# Mutations along a minibinder's interface with yjdC

The target was the HTH-type transcriptional regulator yjdC from Tsukamurella.

Target sequence: MDADQQRVAVLEAAEKLFYGKGIQAVGMDEIRAAAGVSLKAIYRLFPSKDALVAEVLAIRDRRWTDGLHKYVDRARGPEERVLAVFDWLDEMFAENDFRGCSFINSYGELGATSPTVAEAAQHNKSCYQDELSALVADAGLPERVAVQIGLLTEGALATAAILGPEGVVDGARQAARVLMGAQQEATPAP

Starting binder sequence: GMTRAELEDLLQDLEEMRTVIIQVIAQEEAEGKPFAIDEIAELKRILPKVEEEMAQTRAALGL

A model of the two together, with the target as the first chain:
Amino acid sequence: MDADQQRVAVLEAAEKLFYGKGIQAVGMDEIRAAAGVSLKAIYRLFPSKDALVAEVLAIRDRRWTDGLHKYVDRARGPEERVLAVFDWLDEMFAENDFRGCSFINSYGELGATSPTVAEAAQHNKSCYQDELSALVADAGLPERVAVQIGLLTEGALATAAILGPEGVVDGARQAARVLMGAQQEATPAP
Amino acid sequence: GMTRAELEDLLQDLEEMRTVIIQVIAQEEAEGKPFAIDEIAELKRILPKVEEEMAQTRAALGL
Repeated sequence: MDADQQRVAVLEAAEKLFYGKGIQAVGMDEIRAAAGVSLKAIYRLFPSKDALVAEVLAIRDRRWTDGLHKYVDRARGPEERVLAVFDWLDEMFAENDFRGCSFINSYGELGATSPTVAEAAQHNKSCYQDELSALVADAGLPERVAVQIGLLTEGALATAAILGPEGVVDGARQAARVLMGAQQEATPAP
Repeated sequence: GMTRAELEDLLQDLEEMRTVIIQVIAQEEAEGKPFAIDEIAELKRILPKVEEEMAQTRAALGL
């Protein structure tokens, strides 16, 4: 296995183990064994567990952004682009191993003690909110709708993780449609 | 069994692993980064196992 193949194997093993077991519970020796690399190799690639955690969260961040953009690009109008996150959540919640948002989970575990985790979670949520604000503005809707849909997204992620995903996205999508429709009706002509 | 060449390769790999463990412990103790306490504790649990396997490998080589 060359160094690029070892790097991929380590990141895949770390991502799976961190997500499945939490970050604190998973050591570098467990990761290197799952990846099939030596202890020398993993520390050459990632000089600390903190460095590896940073890279894994960066991968999860890119996956979130790419997944959202797939559905935004497929949407046929500005209102459907605002709702695109719910199509992404449907795909995410259908995964057999879904157990919540990596950023909600890791922030709850380590946000108070790891700047790496806190900053990655803040970056992910801040970037999503900024994108949602742009989509809502393009639909001619006020910023408060972006805030409200952001809250629905976060509530759906947490609820599906704790109570299971059944009906969660449908409920959040329907609430978002109500919020969007209320803006179009809020100022009737006199 | 392992050939002599295979035992010599194993011993070299174990010596490198021991070196990495010692270096990382020293670095983490000096820097105090997040996860350092648990990472150091894990490596301190691994180190005697590596040293035991080195001793067994050296014995098999007649060293």

All structures and binding outcomes described here were computed rather than measured.

## Around the target's Tyr43, Pro47 and Asp50

E28L, in the binder's first helix, rendered it more potent in predicted binding than the starting design. Glu28 had grazed the target's Pro47 and Ser48, while Leu28 grazed only Ser48. Elsewhere, binder Phe35 gained packing against target Ser114, and binder Glu42 stopped packing against target Asp29. These small shifts did not clearly explain the gain. This variant became the baseline.

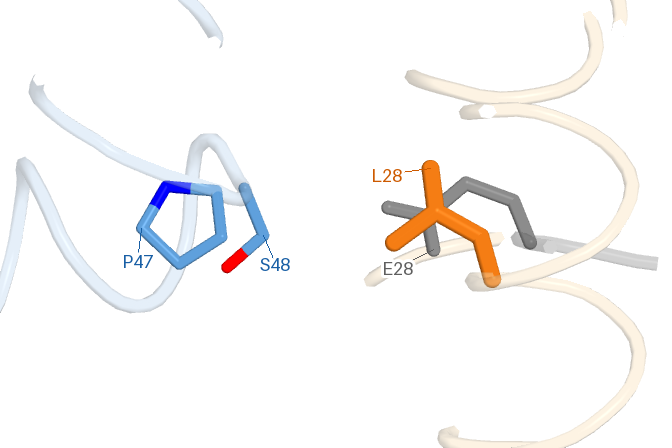
E28L beside target Pro47 and Ser48, with the old side chain in gray, the new one in orange and target residues in blue. These views use one predicted model apiece and draw its polar contacts as dashes; the discussion ignores those that don't recur across predictions.

For predicted binding, L43Y in the second helix was very harmful. The binder's Leu43 had rested against the target's Tyr43, and the variant could not be placed reliably on the target. The larger ring may not have fitted, and leucine was kept.

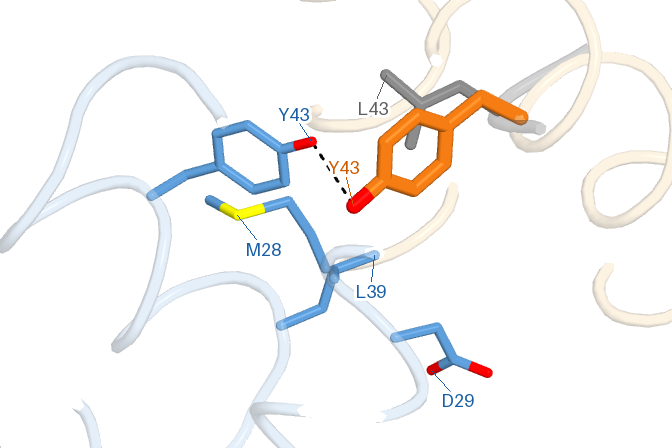
L43Y with target Met28, Asp29, Leu39 and Tyr43.

The effect of L43I on modelled binding was detrimental. Ile43 still lay against target Tyr43, but binder Val20 lost its contact with that ring. Isoleucine matches leucine in size but branches nearer the backbone, so shape probably mattered here. The baseline stood.

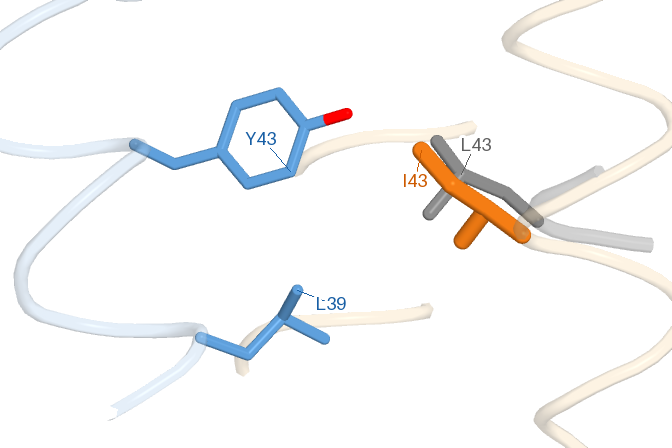
L43I with target Leu39 and Tyr43.

As a result of F35H and E42Y together, much predicted affinity was lost, and neither was kept. In the second helix, Phe35 had nestled among the target's Ile23, Lys49, Asp50, Val53, Leu110 and Ser114, whereas the more polar His35 reached only Asp50. Binder Tyr42 lay against target Gly27 and Asp29 but lacked glutamate's hydrogen bond to the target's Met28 backbone. Either change could have been responsible.

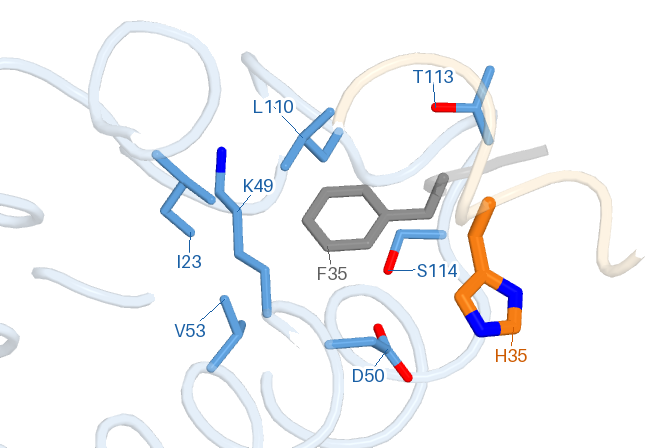
F35H with target residues including Ile23, Lys49, Asp50 and Leu110.

I21R with V24Y left the binder far less potent than the baseline in the prediction. In the first helix, Ile21 had contacted target Leu39, and Val24 had contacted target Tyr43. The variant had no dependable binding geometry and was dropped. Added charge or bulk may have disrupted this nonpolar face.

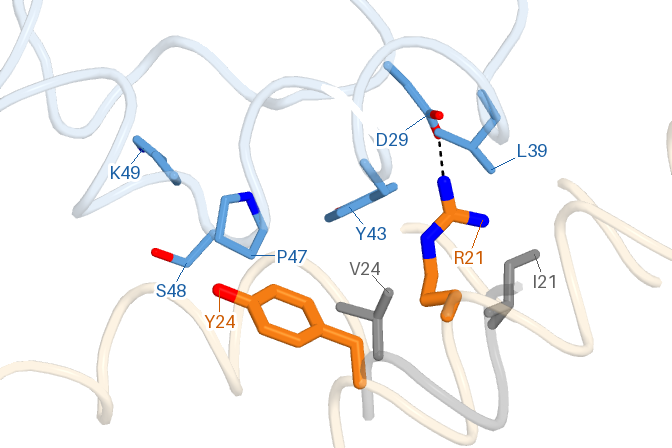
I21R and V24Y with target residues including Leu39, Tyr43 and Pro47.

For computed binding, F35K was harmful. Lys35 packed against target Asp50 and formed a salt bridge with it, but gave up the ring's other contacts. Binder Glu16 also gained packing on target Lys40, while binder Val20 lost target Tyr43. An ion pair apparently could not replace broad, partly hydrophobic packing, so Phe35 stayed.

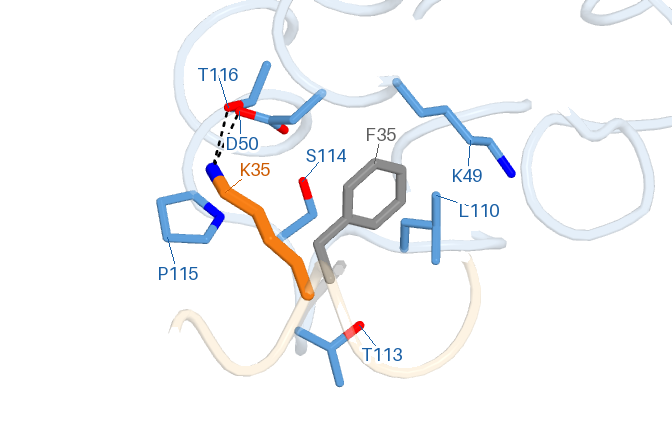
F35K with target residues including Lys49, Asp50 and Leu110.

The effect of Q27R on predicted binding was favorable. In the first helix, Arg27 preserved glutamine's hydrogen bond to the backbone of target Pro47 and also leaned against that proline. Binder Met17 additionally met target Leu39. Either new contact may have helped, and the baseline now carried E28L and Q27R.

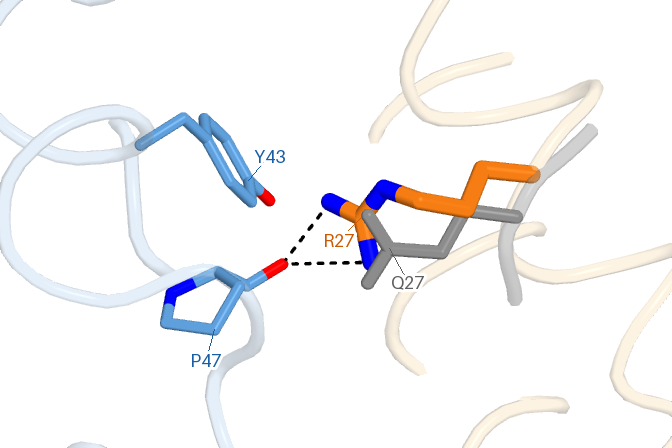
Q27R with target Tyr43 and Pro47.

As a result of E39Y, modelled affinity fell sharply. Glu39, in the binder's second helix, had hydrogen-bonded to the target's Tyr43 and Lys49 backbone while packing against Tyr43, Ser48 and Lys49. No trustworthy pose emerged with tyrosine, which probably could not reproduce the carboxylate's bonds in that space. Glutamate was retained.

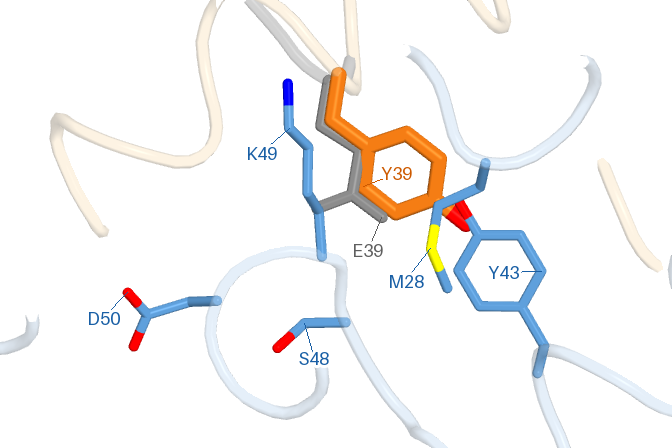
E39Y, laid onto the earlier design's pose, with target residues including Tyr43, Ser48 and Lys49.

L28A combined with L43I made the binder far less potent in predicted binding, and both were discarded. Ala28 lost the light touch on target Ser48, while Ile43 contacted target Leu39 and Tyr43. Binder Arg27 and Glu39 lost packing along the target's Pro47 to Lys49 stretch, although binder Phe35 and Glu42 gained contacts. Since L43I alone had cost less on an earlier baseline, alanine may have added to the damage.

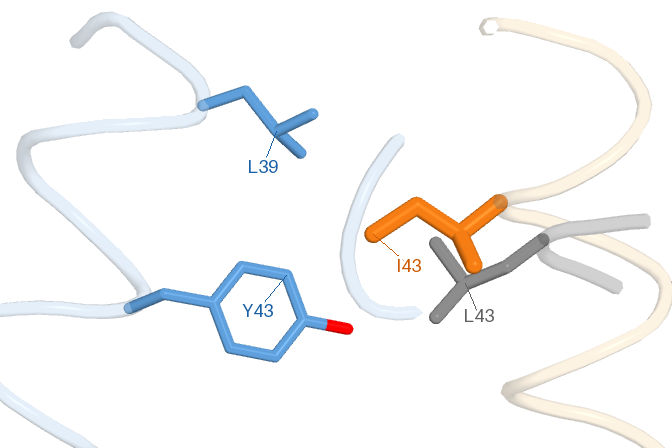
L43I, from the variant also carrying L28A, with target Leu39 and Tyr43.

## The first helix, from the target's Lys40 to Ser48

For modelled binding, E16F was very harmful. Binder Glu16 had both packed against target Lys40 and formed a salt bridge with it, whereas Phe16 found no lasting partner. This suggested that the negative charge mattered, and Glu16 remained.

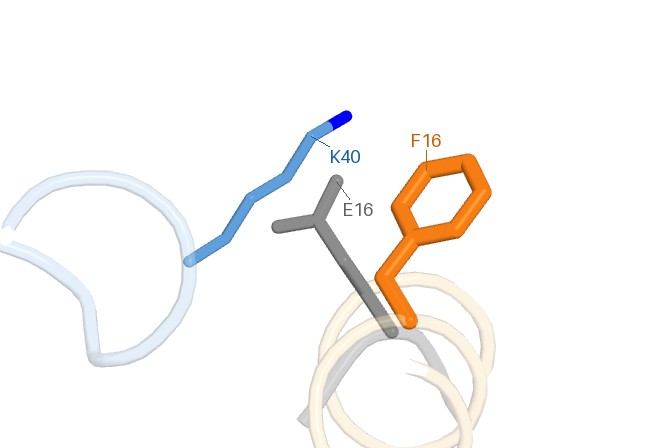
E16F with target Lys40.

The joint effect of M17E and I21L on predicted binding was favorable. Leu21 maintained the packing on target Leu39, while Glu17 traded methionine's contact there for glancing ones with target Ser38, Leu39 and Lys40. Binder Val20 also lost Leu39. However, binder Asp13 gained a salt bridge to target Lys40, and the target's Met28 gained packing from binder Glu39 and a backbone hydrogen bond from binder Glu42. Neither mutation could be credited alone, and both joined the baseline.

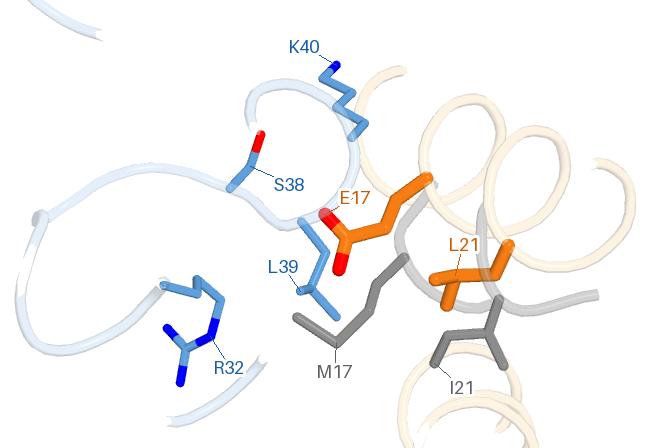
M17E and I21L with target Arg32, Ser38, Leu39 and Lys40.

As a result of L28P, a great deal of computed affinity was lost. Pro28 no longer brushed target Ser48, though binder Val20 and Phe35 picked up target Tyr43 and Val53, respectively. The contacts hardly explained so large a drop. Proline lacks the amide hydrogen that helices rely on and may have distorted the first helix. Leu28 was kept.

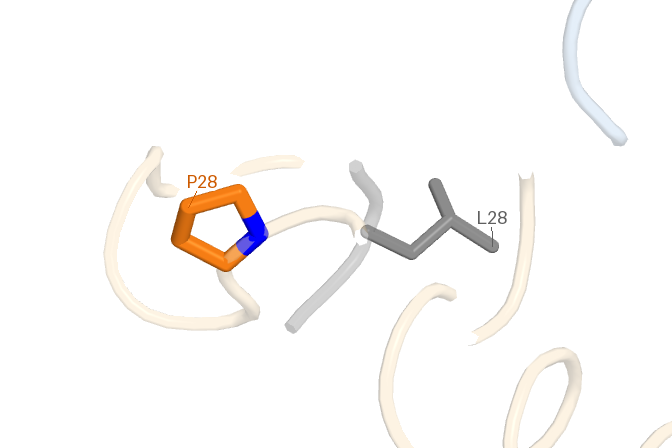
L28P, with the old binder laid onto the new pose and no target residue near enough to draw.

R27V left the binder about as potent as the baseline in the prediction. Val27 lost both the hydrogen bond and the packing with target Pro47, so those contacts appeared dispensable in this background. The baseline retained Arg27.

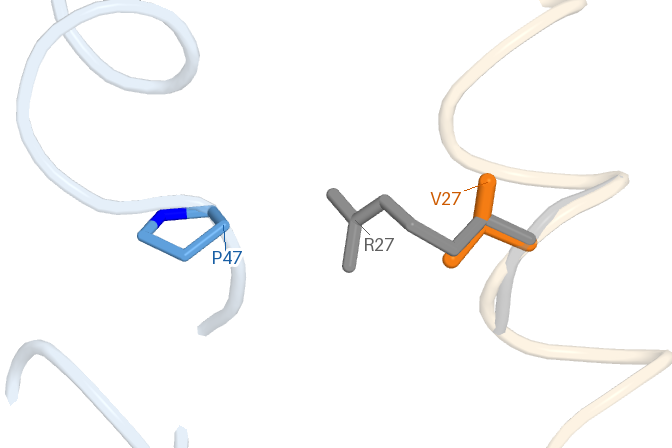
R27V with target Pro47.

For predicted binding, E16R together with L28V was very harmful. Neither new side chain held a stable contact with the target. Target Lys40 lost its salt bridges to both binder Glu16 and Asp13, and target Met28 lost packing from binder Glu39 and Glu42. Losing the acid at position 16 was a plausible cause, as with E16F, but valine's share was unknown. Neither mutation was adopted.

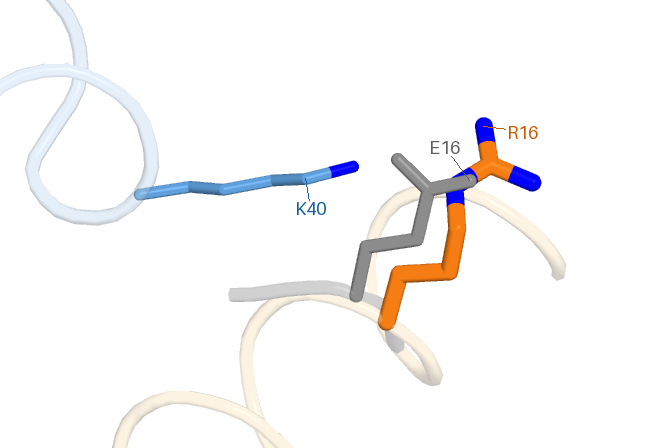
E16R with target Lys40.

## The target's Gly27 to Asp29 stretch and the first helix's contacts

The effect of D13W with E42V on computed binding was strongly detrimental. Trp13 only skimmed target Ser38, where aspartate had paired with target Lys40. Val42 just reached target Asp29, whereas glutamate had packed against the target's Gly27 and Met28 and hydrogen-bonded to the Met28 and Asp29 backbone. Polar contacts vanished from both helices at once, so their costs could not be separated. The baseline was unchanged.

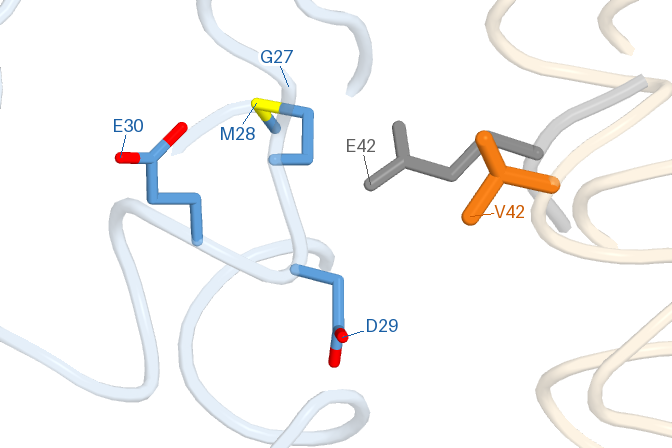
E42V with target Gly27, Met28, Asp29 and Glu30.

As a result of D13N and L28K, predicted affinity dropped steeply, and the pair was set aside. Neutral Asn13 lost the salt bridge to target Lys40. Binder Lys28 hydrogen-bonded to the target's Pro47 backbone and packed against Ser48, but binder Arg27 lost its packing on Pro47. Binder Phe35 also exchanged target Lys49 and Leu110 for Pro115. The new contacts evidently did not offset the losses.

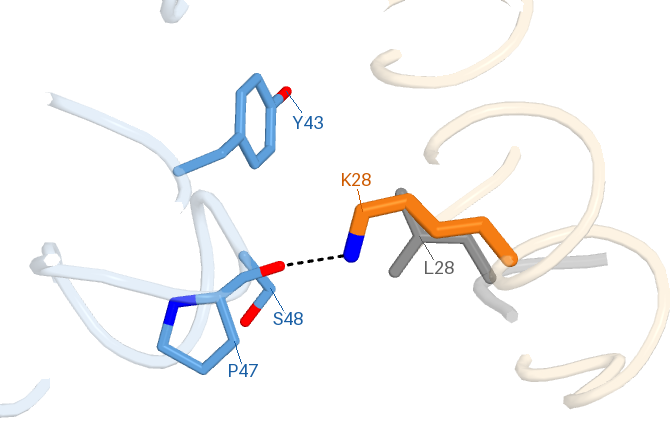
L28K with target Tyr43, Pro47 and Ser48.

E42K rendered the binder far less potent than the baseline in modelled binding. Lys42 still touched target Gly27, but bonded to the backbone of target Gln24 instead of Met28 and Asp29, and sat near the target's positively charged Lys49. The salt bridge from binder Asp13 also disappeared, as did some packing by binder Glu39 and Ile46. Lysine's side chain cannot accept hydrogen bonds from backbone amides, which, with charge repulsion, probably explained the loss. Glu42 stayed.

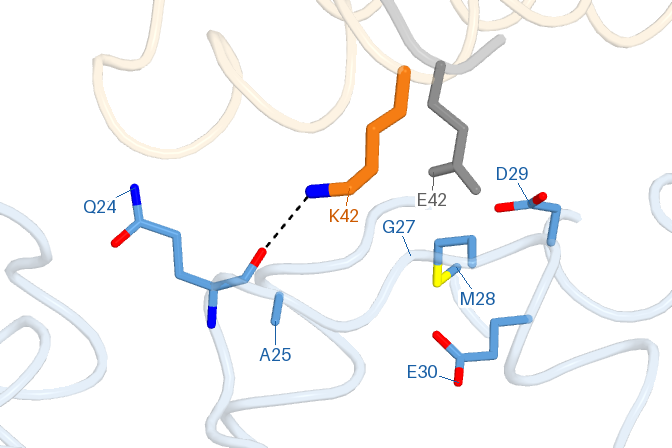
E42K with target residues including Gln24, Gly27, Met28 and Asp29.

For predicted binding, V24Y with E42H was very harmful, and neither was carried forward. Binder Val24 had rested on target Tyr43, and binder Glu42 had held the target's Met28 and Asp29 backbone. The variant's placement was too uncertain to read new contacts. Crowding at position 24 and loss of the carboxylate were both plausible causes.

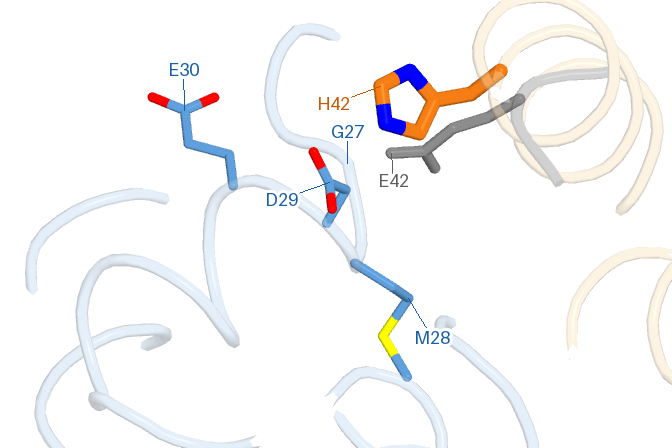
E42H with target Gly27, Met28, Asp29 and Glu30.

## The whole interface

The best design carried M17E, I21L, Q27R and E28L. It was predicted to bind far better than the starting design, with a confidently modelled interface.

Final binder sequence: GMTRAELEDLLQDLEEERTVLIQVIARLEAEGKPFAIDEIAELKRILPKVEEEMAQTRAALGL

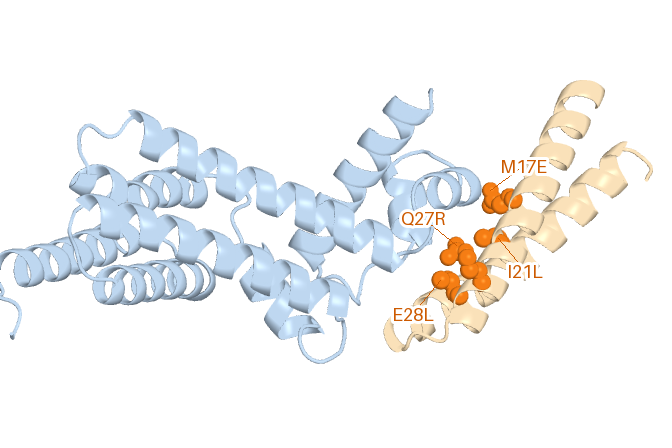
The final complex, with the target in pale blue, the binder in pale orange and the side chains that differ from the start as orange spheres.

The predictions favored a binder with closely fitted nonpolar side chains against the target's Leu39, Lys40 and Tyr43, supplied by Val20, Leu21, Val24, Leu43 and Ile46. At binder position 43, leucine was preferred to both isoleucine and tyrosine. Position 35 did best with phenylalanine, whose ring spanned the target's Ile23, Lys49, Asp50 and Leu110.

Around this core, the predictions favored acidic binder residues: Asp13 and Glu16 facing target Lys40, Glu39 bonding to target Tyr43 and the Lys49 backbone, and Glu42 bonding to the target's Met28 and Asp29 backbone. Single mutations supported these three glutamates, while Asp13 was changed, and Glu17 introduced, only in pairs. At the binder's edge, Leu28 was favored despite scant contact, and position 27 accepted arginine or valine about equally.

The models argued against removing or reversing those negative charges, putting bulky or charged residues into the nonpolar core, trading the Phe35 ring for a salt bridge, and placing proline at binder position 28.